# Mutating a nanobody against a Burkholderiaceae transcriptional regulator

A surface of arginines and prolines asks a binder to accommodate long, positively charged side chains alongside rigid, nonpolar rings. The site studied here, on a transcriptional regulator from Burkholderiaceae, presented both across its helices and an adjoining loop. All structures and binding effects were computed and would need experimental confirmation.

Target sequence: MVKFPVSQLDRTFSALVDPTRRAILARLEREPGLSVTEIARPLPIKLPAVMKHLDVLSDAGLISRIKSGRTVSVELVAAPMEEAMAWLSRYQRFWSASLDRLANFVEGEDE

Starting nanobody: EVQLVESGGGLVQAGGSLRLSCVASGITVRDAIIAWYRQPPGNERDWVATILGENTRYADSVKGRFTVSRDNAKNTLYLQMNSLEPEDTATYYCWDLERGIWGQGTLVTVSS

A model of the two together, with the target as the first chain:
Amino acid sequence: MVKFPVSQLDRTFSALVDPTRRAILARLEREPGLSVTEIARPLPIKLPAVMKHLDVLSDAGLISRIKSGRTVSVELVAAPMEEAMAWLSRYQRFWSASLDRLANFVEGEDE
Amino acid sequence: EVQLVESGGGLVQAGGSLRLSCVASGITVRDAIIAWYRQPPGNERDWVATILGENTRYADSVKGRFTVSRDNAKNTLYLQMNSLEPEDTATYYCWDLERGIWGQGTLVTVSS
Repeated sequence: MVKFPVSQLDRTFSALVDPTRRAILARLEREPGLSVTEIARPLPIKLPAVMKHLDVLSDAGLISRIKSGRTVSVELVAAPMEEAMAWLSRYQRFWSASLDRLANFVEGEDE
Repeated sequence: EVQLVESGGGLVQAGGSLRLSCVASGITVRDAIIAWYRQPPGNERDWVATILGENTRYADSVKGRFTVSRDNAKNTLYLQMNSLEPEDTATYYCWDLERGIWGQGTLVTVSS
């Protein structure tokens, strides 16, 4: 029996299950390069718990941390989301009428 | 379609109390991470408080005076503001952290 490399896909979906981690990712998409302190400020958890969330995201390849002097900034890394989206797309035939409308709209603009 | 609508603002004397509402549609507040922010005149928006499930957290400047609560049946968040000070004067917004959606705000003016 061939084992698929499900550990990366498992890490991606496991990271995305948590609403706090999804909120972190969504904020990084809108506000690139936030510091850890800025990320933690509005979250209803303490800084050590935020750091654990960031570790889970980093282990899944969904963020990177960049040091610039004293500041550690956090950036979104979208590549694992592309793999998760590819997996979900296997099932698009169950809702293909809606996806076909969206795809036709986007392709029409490209022409 | 997701909307957040704040209400309950007004003019209040220092030392007074006020309760703000944030009514959500298109999402379930029980499952959302929603924060209260405020924008004092001429200044940037500043974080006030956040609720997720049973967890709440407050900025130091409002801790002990403000309380966030939730009414799931009305899909509404509340901000109870007590012992109001002139420094609490601001437009108050609710914000869905995951969806990045802001309400239009409600003005609170605290007179001395």

Residues were numbered sequentially along each chain, without an antibody numbering scheme. Each mutant was made from, and compared with, the incumbent, the best design up to that point.

## I to Q at position 33

Compared with the starting design, I to Q at position 33 produced much looser predicted binding and was discarded. This CDR1 isoleucine had rested against target P19, whereas the mutant could not be placed reliably. A polar amide was probably a poor substitute in nonpolar surroundings.

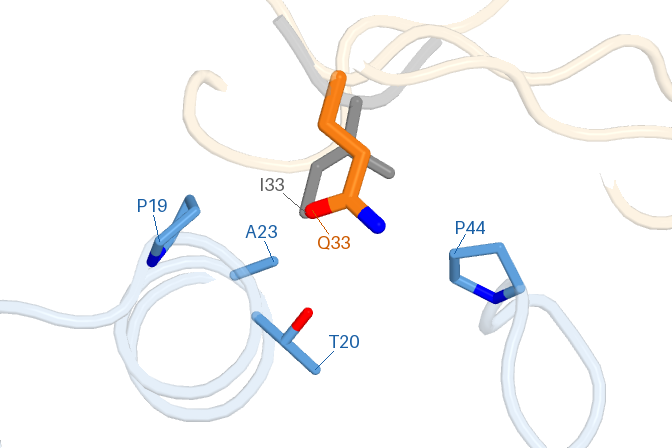
I to Q at position 33 near target P19, T20, A23 and P44, with the old side chain gray, the new one orange and target residues blue. In every panel, a dashed line is a polar contact in that particular model; a bond that most other predictions lack is treated as absent in the text.

## L to R at position 52, T to V at 56 and L to W at 97

Together these mutations sharply decreased predicted affinity and were dropped. Binder L52 had touched target P44, T56 had grazed it, and L97 had contacted target R30 and P42. No dependable complex emerged, so neither the added charge nor the added bulk could be singled out.

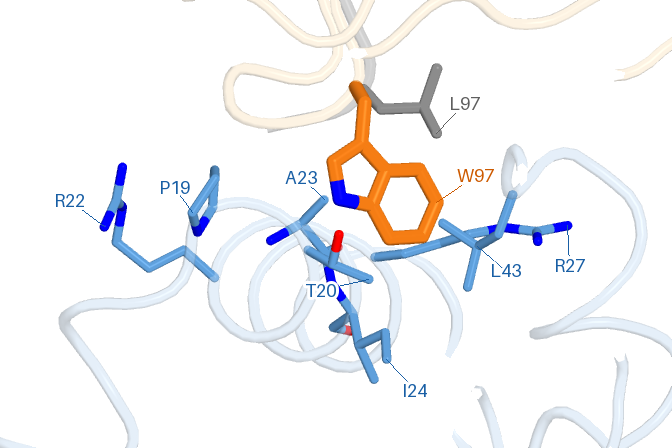
L to W at position 97, overlaid on the earlier pose near target A23, R27 and L43.

## T to W at position 50 and R to M at 57

This pair yielded a binder expected to grip far less firmly, and the incumbent stayed. In CDR2, T50 had hydrogen-bonded to the backbone of target P42, and R57 to that of A40, R41 and L43. The mutant's placement was uncertain. Methionine cannot donate such bonds, and tryptophan may have crowded the loop.

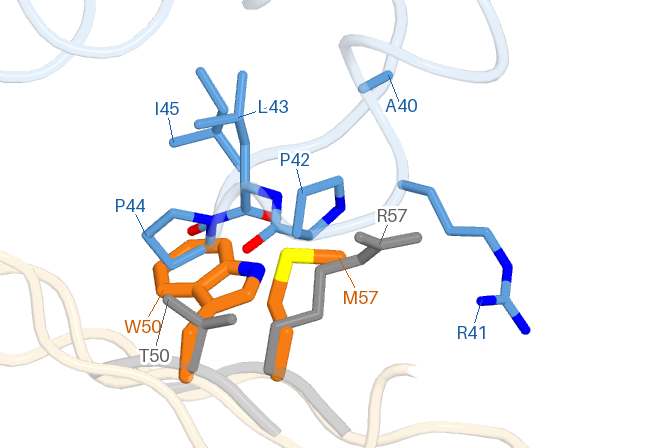
T to W at position 50 and R to M at 57, overlaid on the earlier pose beside target A40 to I45.

## L to F at position 52

L to F at position 52 pushed predicted binding upward, giving a new incumbent. Leucine had packed against target P44, while phenylalanine reached both P44 and P19. Aromatic faces pair well with proline rings, which plausibly outweighed the lost contact between binder L97 and target P42.

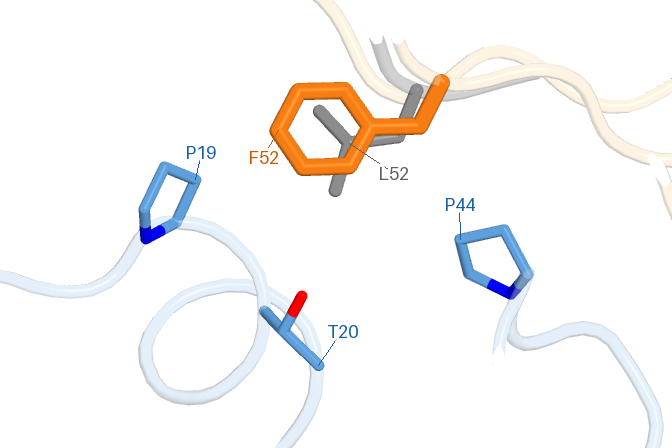
L to F at position 52 with target P19, T20 and P44.

## T to I at position 28, L to Y at 97 and G to D at 100

With these mutations, predicted affinity rose, and all three were retained. In CDR3, L97 had only skimmed the target, but Y97 packed against target A23, R27, P42 and L43 and hydrogen-bonded to the I39 backbone. Binder D100 met target R30, though close to the like-charged E31, and position 28 remained without lasting contact.

Binder I33 shifted from target P19 to L43, and framework D46 lost its salt bridge to target R41. Tyrosine looked the likeliest contributor, although this mutant did not isolate it.

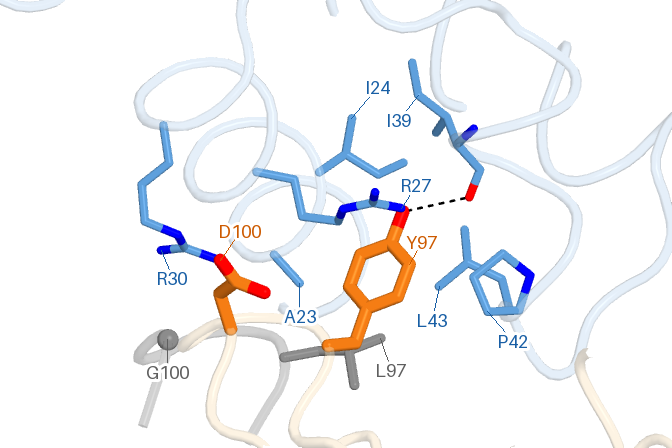
L to Y at position 97 and G to D at 100 near target A23, R27, R30, I39, P42 and L43.

## Y to P at position 97 and D to K at 100

This mutant was expected to bind much less avidly than the incumbent and was set aside. Its position on the target was unresolved. Proline removed the aromatic ring and hydroxyl, while lysine brought positive charge to a position facing target R30; either could have been responsible.

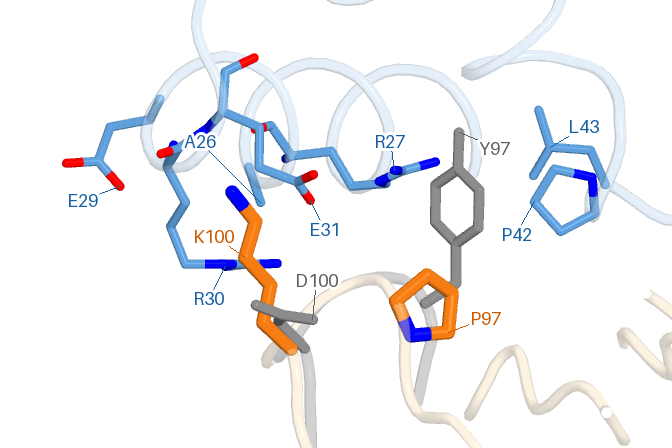
Y to P at position 97 and D to K at 100, overlaid on the earlier pose near target R27, R30 and P42.

## Y to E at position 97 and E to F at 98

These mutations produced far looser predicted binding and were rejected. Binder E98 had contacted target A23 and R30, but no credible arrangement was found for the mutant. Despite the nearby arginines, glutamate probably could not replace the nonpolar packing of Y97, though phenylalanine may have shared the blame.

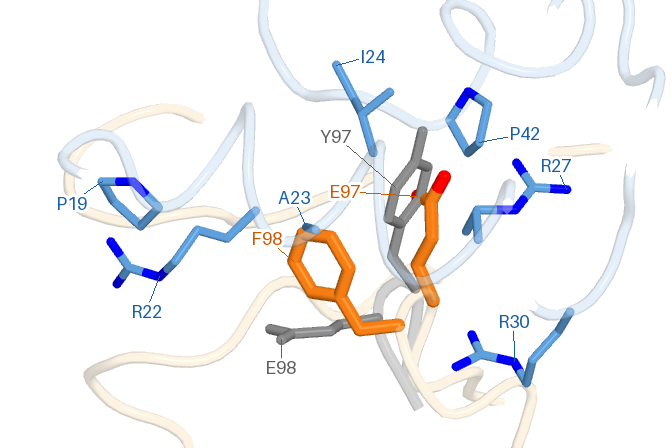
Y to E at position 97 and E to F at 98, overlaid on the earlier pose near target R22, A23, R27 and R30.

## G to R at position 53

Within CDR2, G to R at position 53 increased predicted affinity and was carried forward. Glycine had made no lasting contact, and arginine merely brushed target P19. Binder D100 no longer sat close to target E31, but the contacts offered no clear explanation for the gain.

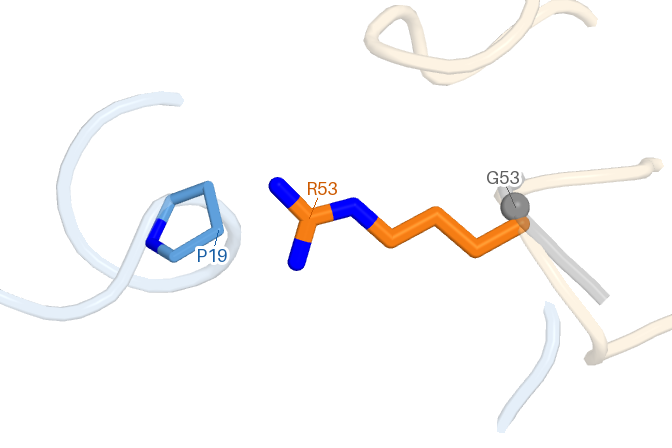
G to R at position 53 beside target P19.

## T to S at position 56, R to S at 57 and D to M at 100

These changes yielded a binder modelled to grip much less firmly, so none was kept. Position 56 still only grazed target P44, but S57 lost the arginine's bonds to the backbone of target A40, R41, L43 and I45. Binder M100 touched target R27, R30 and E31 while forfeiting the aspartate's salt bridge to R30. The extra packing apparently could not repay these polar losses.

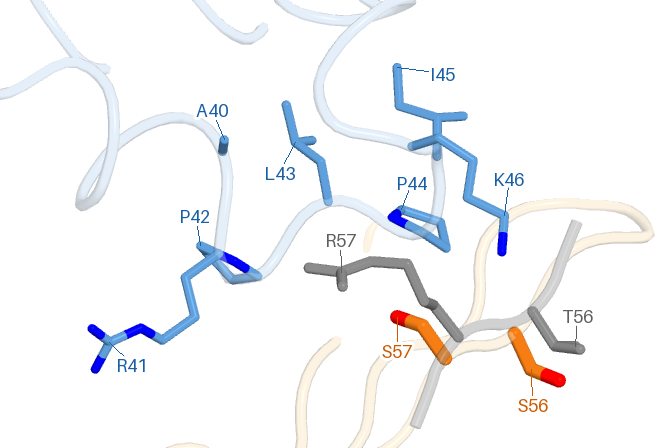
T to S at position 56 and R to S at 57 along target A40 to K46.

## F to Y at position 52, N to V at 55 and D to E at 100

This combination pushed predicted binding downward and was abandoned. Binder Y52 touched target P44 instead of P19, and V55 kept the asparagine's contact with P44. The longer E100 paired with target R27 instead of R30 and approached the negative E31, while binder Y97 and E98 lost their backbone bonds to R30. The cost could not be assigned to one mutation.

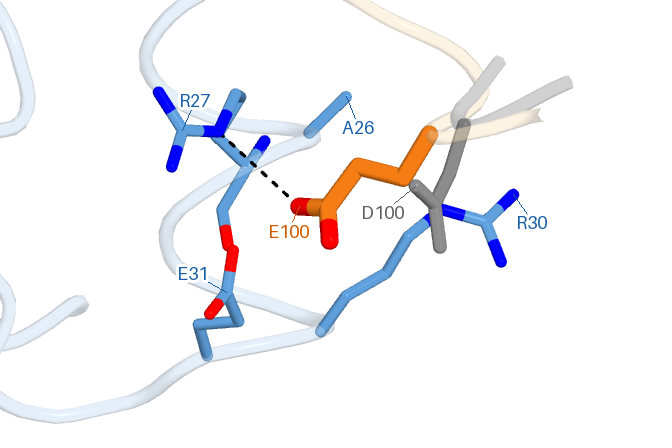
D to E at position 100 with target A26, R27, R30 and E31.

## F to V at position 52

When the binder carried F to V at position 52, predicted affinity fell steeply, so phenylalanine stayed. Valine touched target P44 but not P19. Binder R57 also lost bonds to target A40 and I45, and D100 lost its salt bridge, suggesting that the large ring helped seat the whole interface.

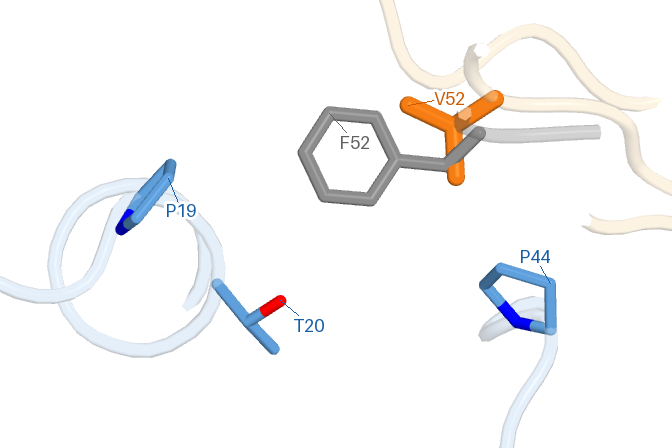
F to V at position 52 with target P19, T20 and P44.

## T to S at position 50 and R to K at 57

This mutant was expected to bind more avidly and became the incumbent. Binder S50 preserved the hydrogen bond to target P42, K57 preserved those to A40, R41, L43 and I45, and F52 regained contact with P44. Smaller side chains with similar bonding ability may have fitted the loop better, but their contributions were not separated.

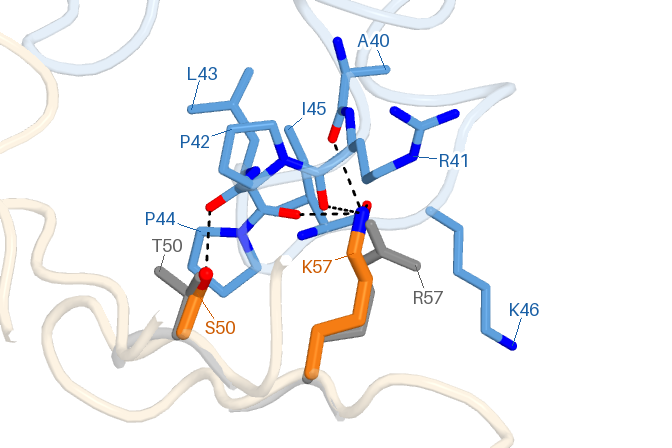
T to S at position 50 and R to K at 57 along target A40 to K46.

## Y to L at position 97

Reverting Y to L at position 97 produced looser predicted binding, and tyrosine was retained. Leucine kept the contact with target P42 but lost those with A23, R27, R30, I39 and L43. A salt bridge gained between binder E98 and target R22 did not compensate. This single mutation supported a role for tyrosine in the earlier gain.

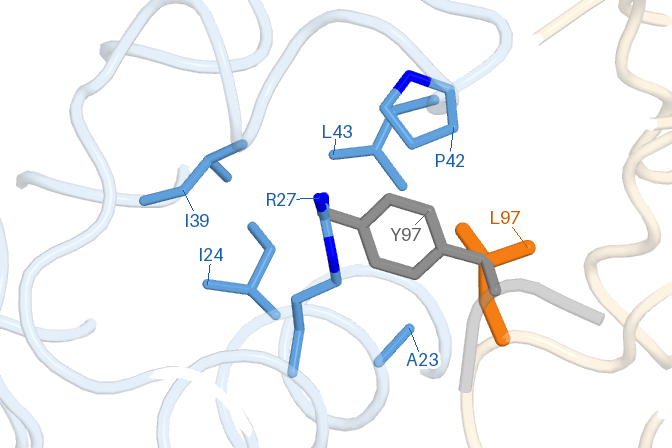
Y to L at position 97 near target A23, R27, I39, P42 and L43.

## K to Y at position 57

K to Y at position 57 greatly decreased predicted affinity and was discarded. Tyrosine lay against target P44, I45 and K46 but made none of lysine's backbone hydrogen bonds. The loop's carbonyl oxygens seemed to favor a positively charged donor over added packing.

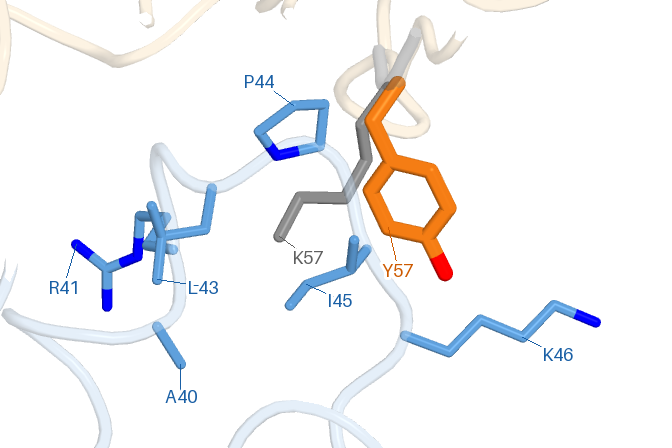
K to Y at position 57 near target A40, R41 and L43 to K46.

## N to D at position 55

N to D at position 55 yielded a binder predicted to grip about as firmly, leaving the incumbent in place. Both of these similarly shaped CDR2 residues touched target P44, so charge appeared to matter little here.

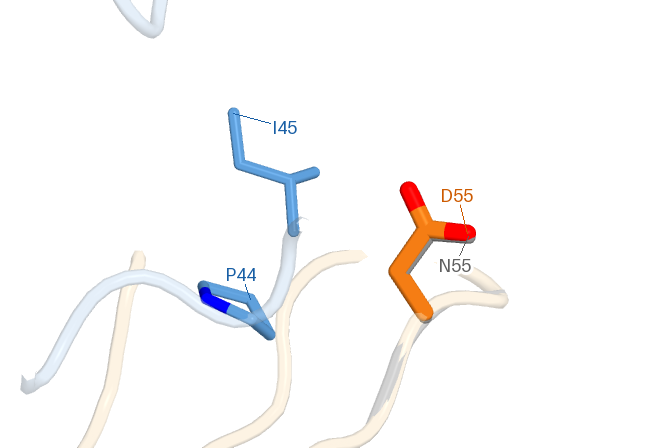
N to D at position 55 beside target P44 and I45.

## Y to R at position 97

Y to R at position 97 pushed predicted binding far downward and was rejected. No trustworthy complex was obtained. Arginine probably fitted poorly where the ring had met target A23, P42 and L43, and may have been repelled by R27 and R30.

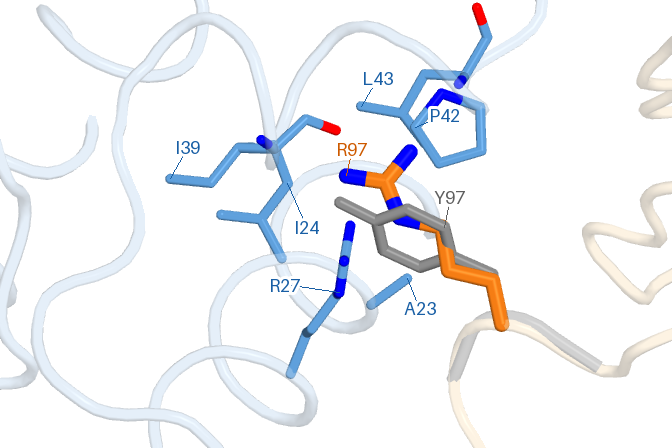
Y to R at position 97, overlaid on the earlier pose near target A23, R27, P42 and L43.

## I to L at position 28

With I to L at position 28, predicted affinity held roughly steady, and the incumbent remained. Neither CDR1 side chain touched the target consistently, which fitted the lack of effect.

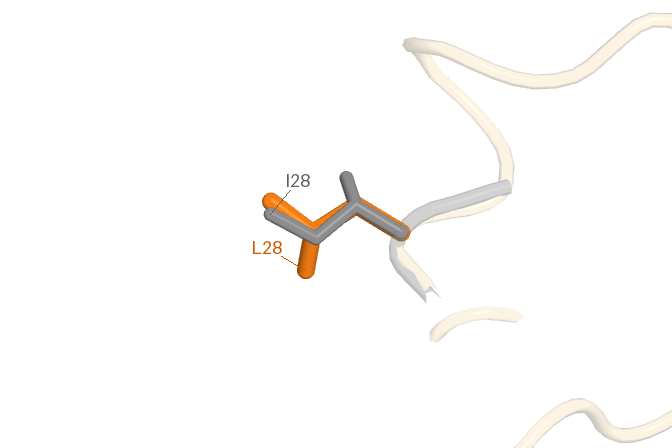
I to L at position 28, with no target residue close enough to be drawn.

## W to F at position 95, R to W at 99 and D to W at 100

This mutant was expected to bind far less avidly and was dropped. Binder F95 lost the tryptophan's packing against target R27 and P42, and W99 lost the arginine's faint contact with R30. Binder W100 spread over target A26, R27 and R30 without the salt bridge. New salt bridges from binder D46 to target R41 and from E98 to R22 evidently fell short of offsetting the combined losses.

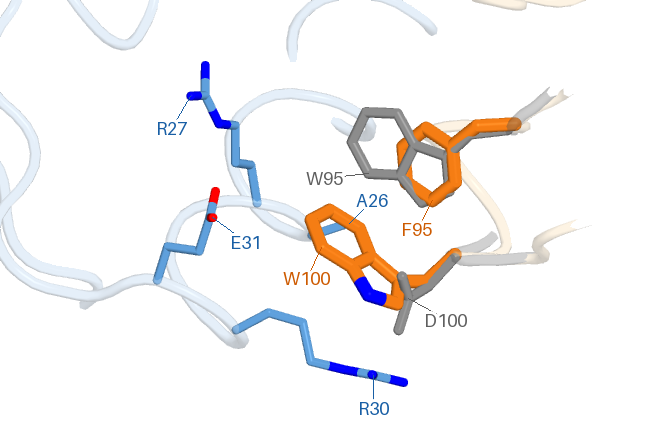
W to F at position 95 and D to W at 100, with the old binder overlaid on the new pose near target A26, R27, R30 and E31.

## I to L at position 33

I to L at position 33 produced looser predicted binding, so isoleucine stayed. The contact moved from target L43 to P44. Because both side chains are nonpolar and equal in size, branching probably made the difference.

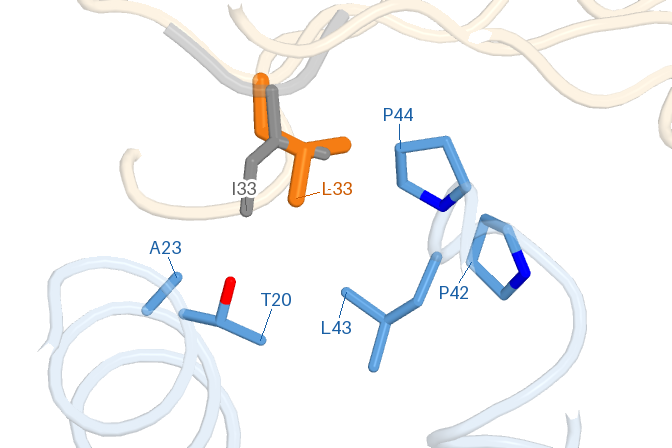
I to L at position 33 near target T20, A23, P42, L43 and P44.

## What the target asked of a binder

The best design carried I28, S50, F52, R53, K57, Y97 and D100. It was predicted to bind far better than the starting nanobody, with a confidently modelled interface.

Final sequence: EVQLVESGGGLVQAGGSLRLSCVASGIIVRDAIIAWYRQPPGNERDWVASIFRENTKYADSVKGRFTVSRDNAKNTLYLQMNSLEPEDTATYYCWDYERDIWGQGTLVTVSS

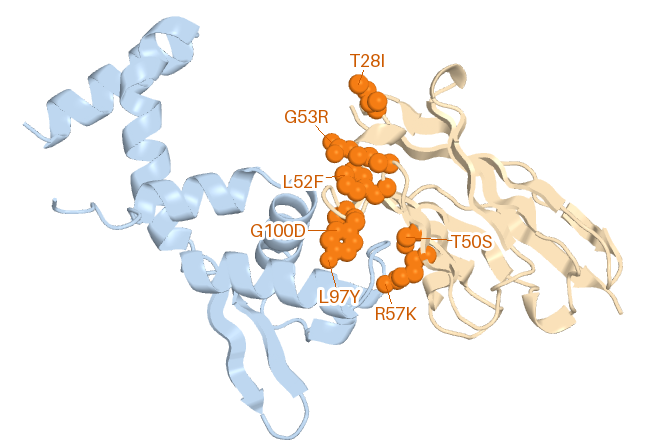
The final complex, with the target pale blue, the binder pale orange and side chains that differ from the start as orange spheres.

Along the target loop, the predictions favored a long, positive hydrogen-bond donor at binder position 57 and a small hydroxyl-bearing residue at 50, both directed at the backbone. For nonpolar packing, they favored phenylalanine at 52 against target P19 and P44, isoleucine at 33 against L43, and tyrosine at 97 between helix and loop. Binder W47 and W95 also flanked target P42, while E98 and D100 engaged R30. Support for S50, W95, E98 and D100 came only from combined mutations, and the benefit of R53 remained unexplained.

Positions 28 and 55 tolerated conservative changes. The predictions disfavored reshaping I33, shrinking F52, replacing Y97 with an aliphatic or charged residue, and giving up the backbone hydrogen bonds at 57 in exchange for more packing.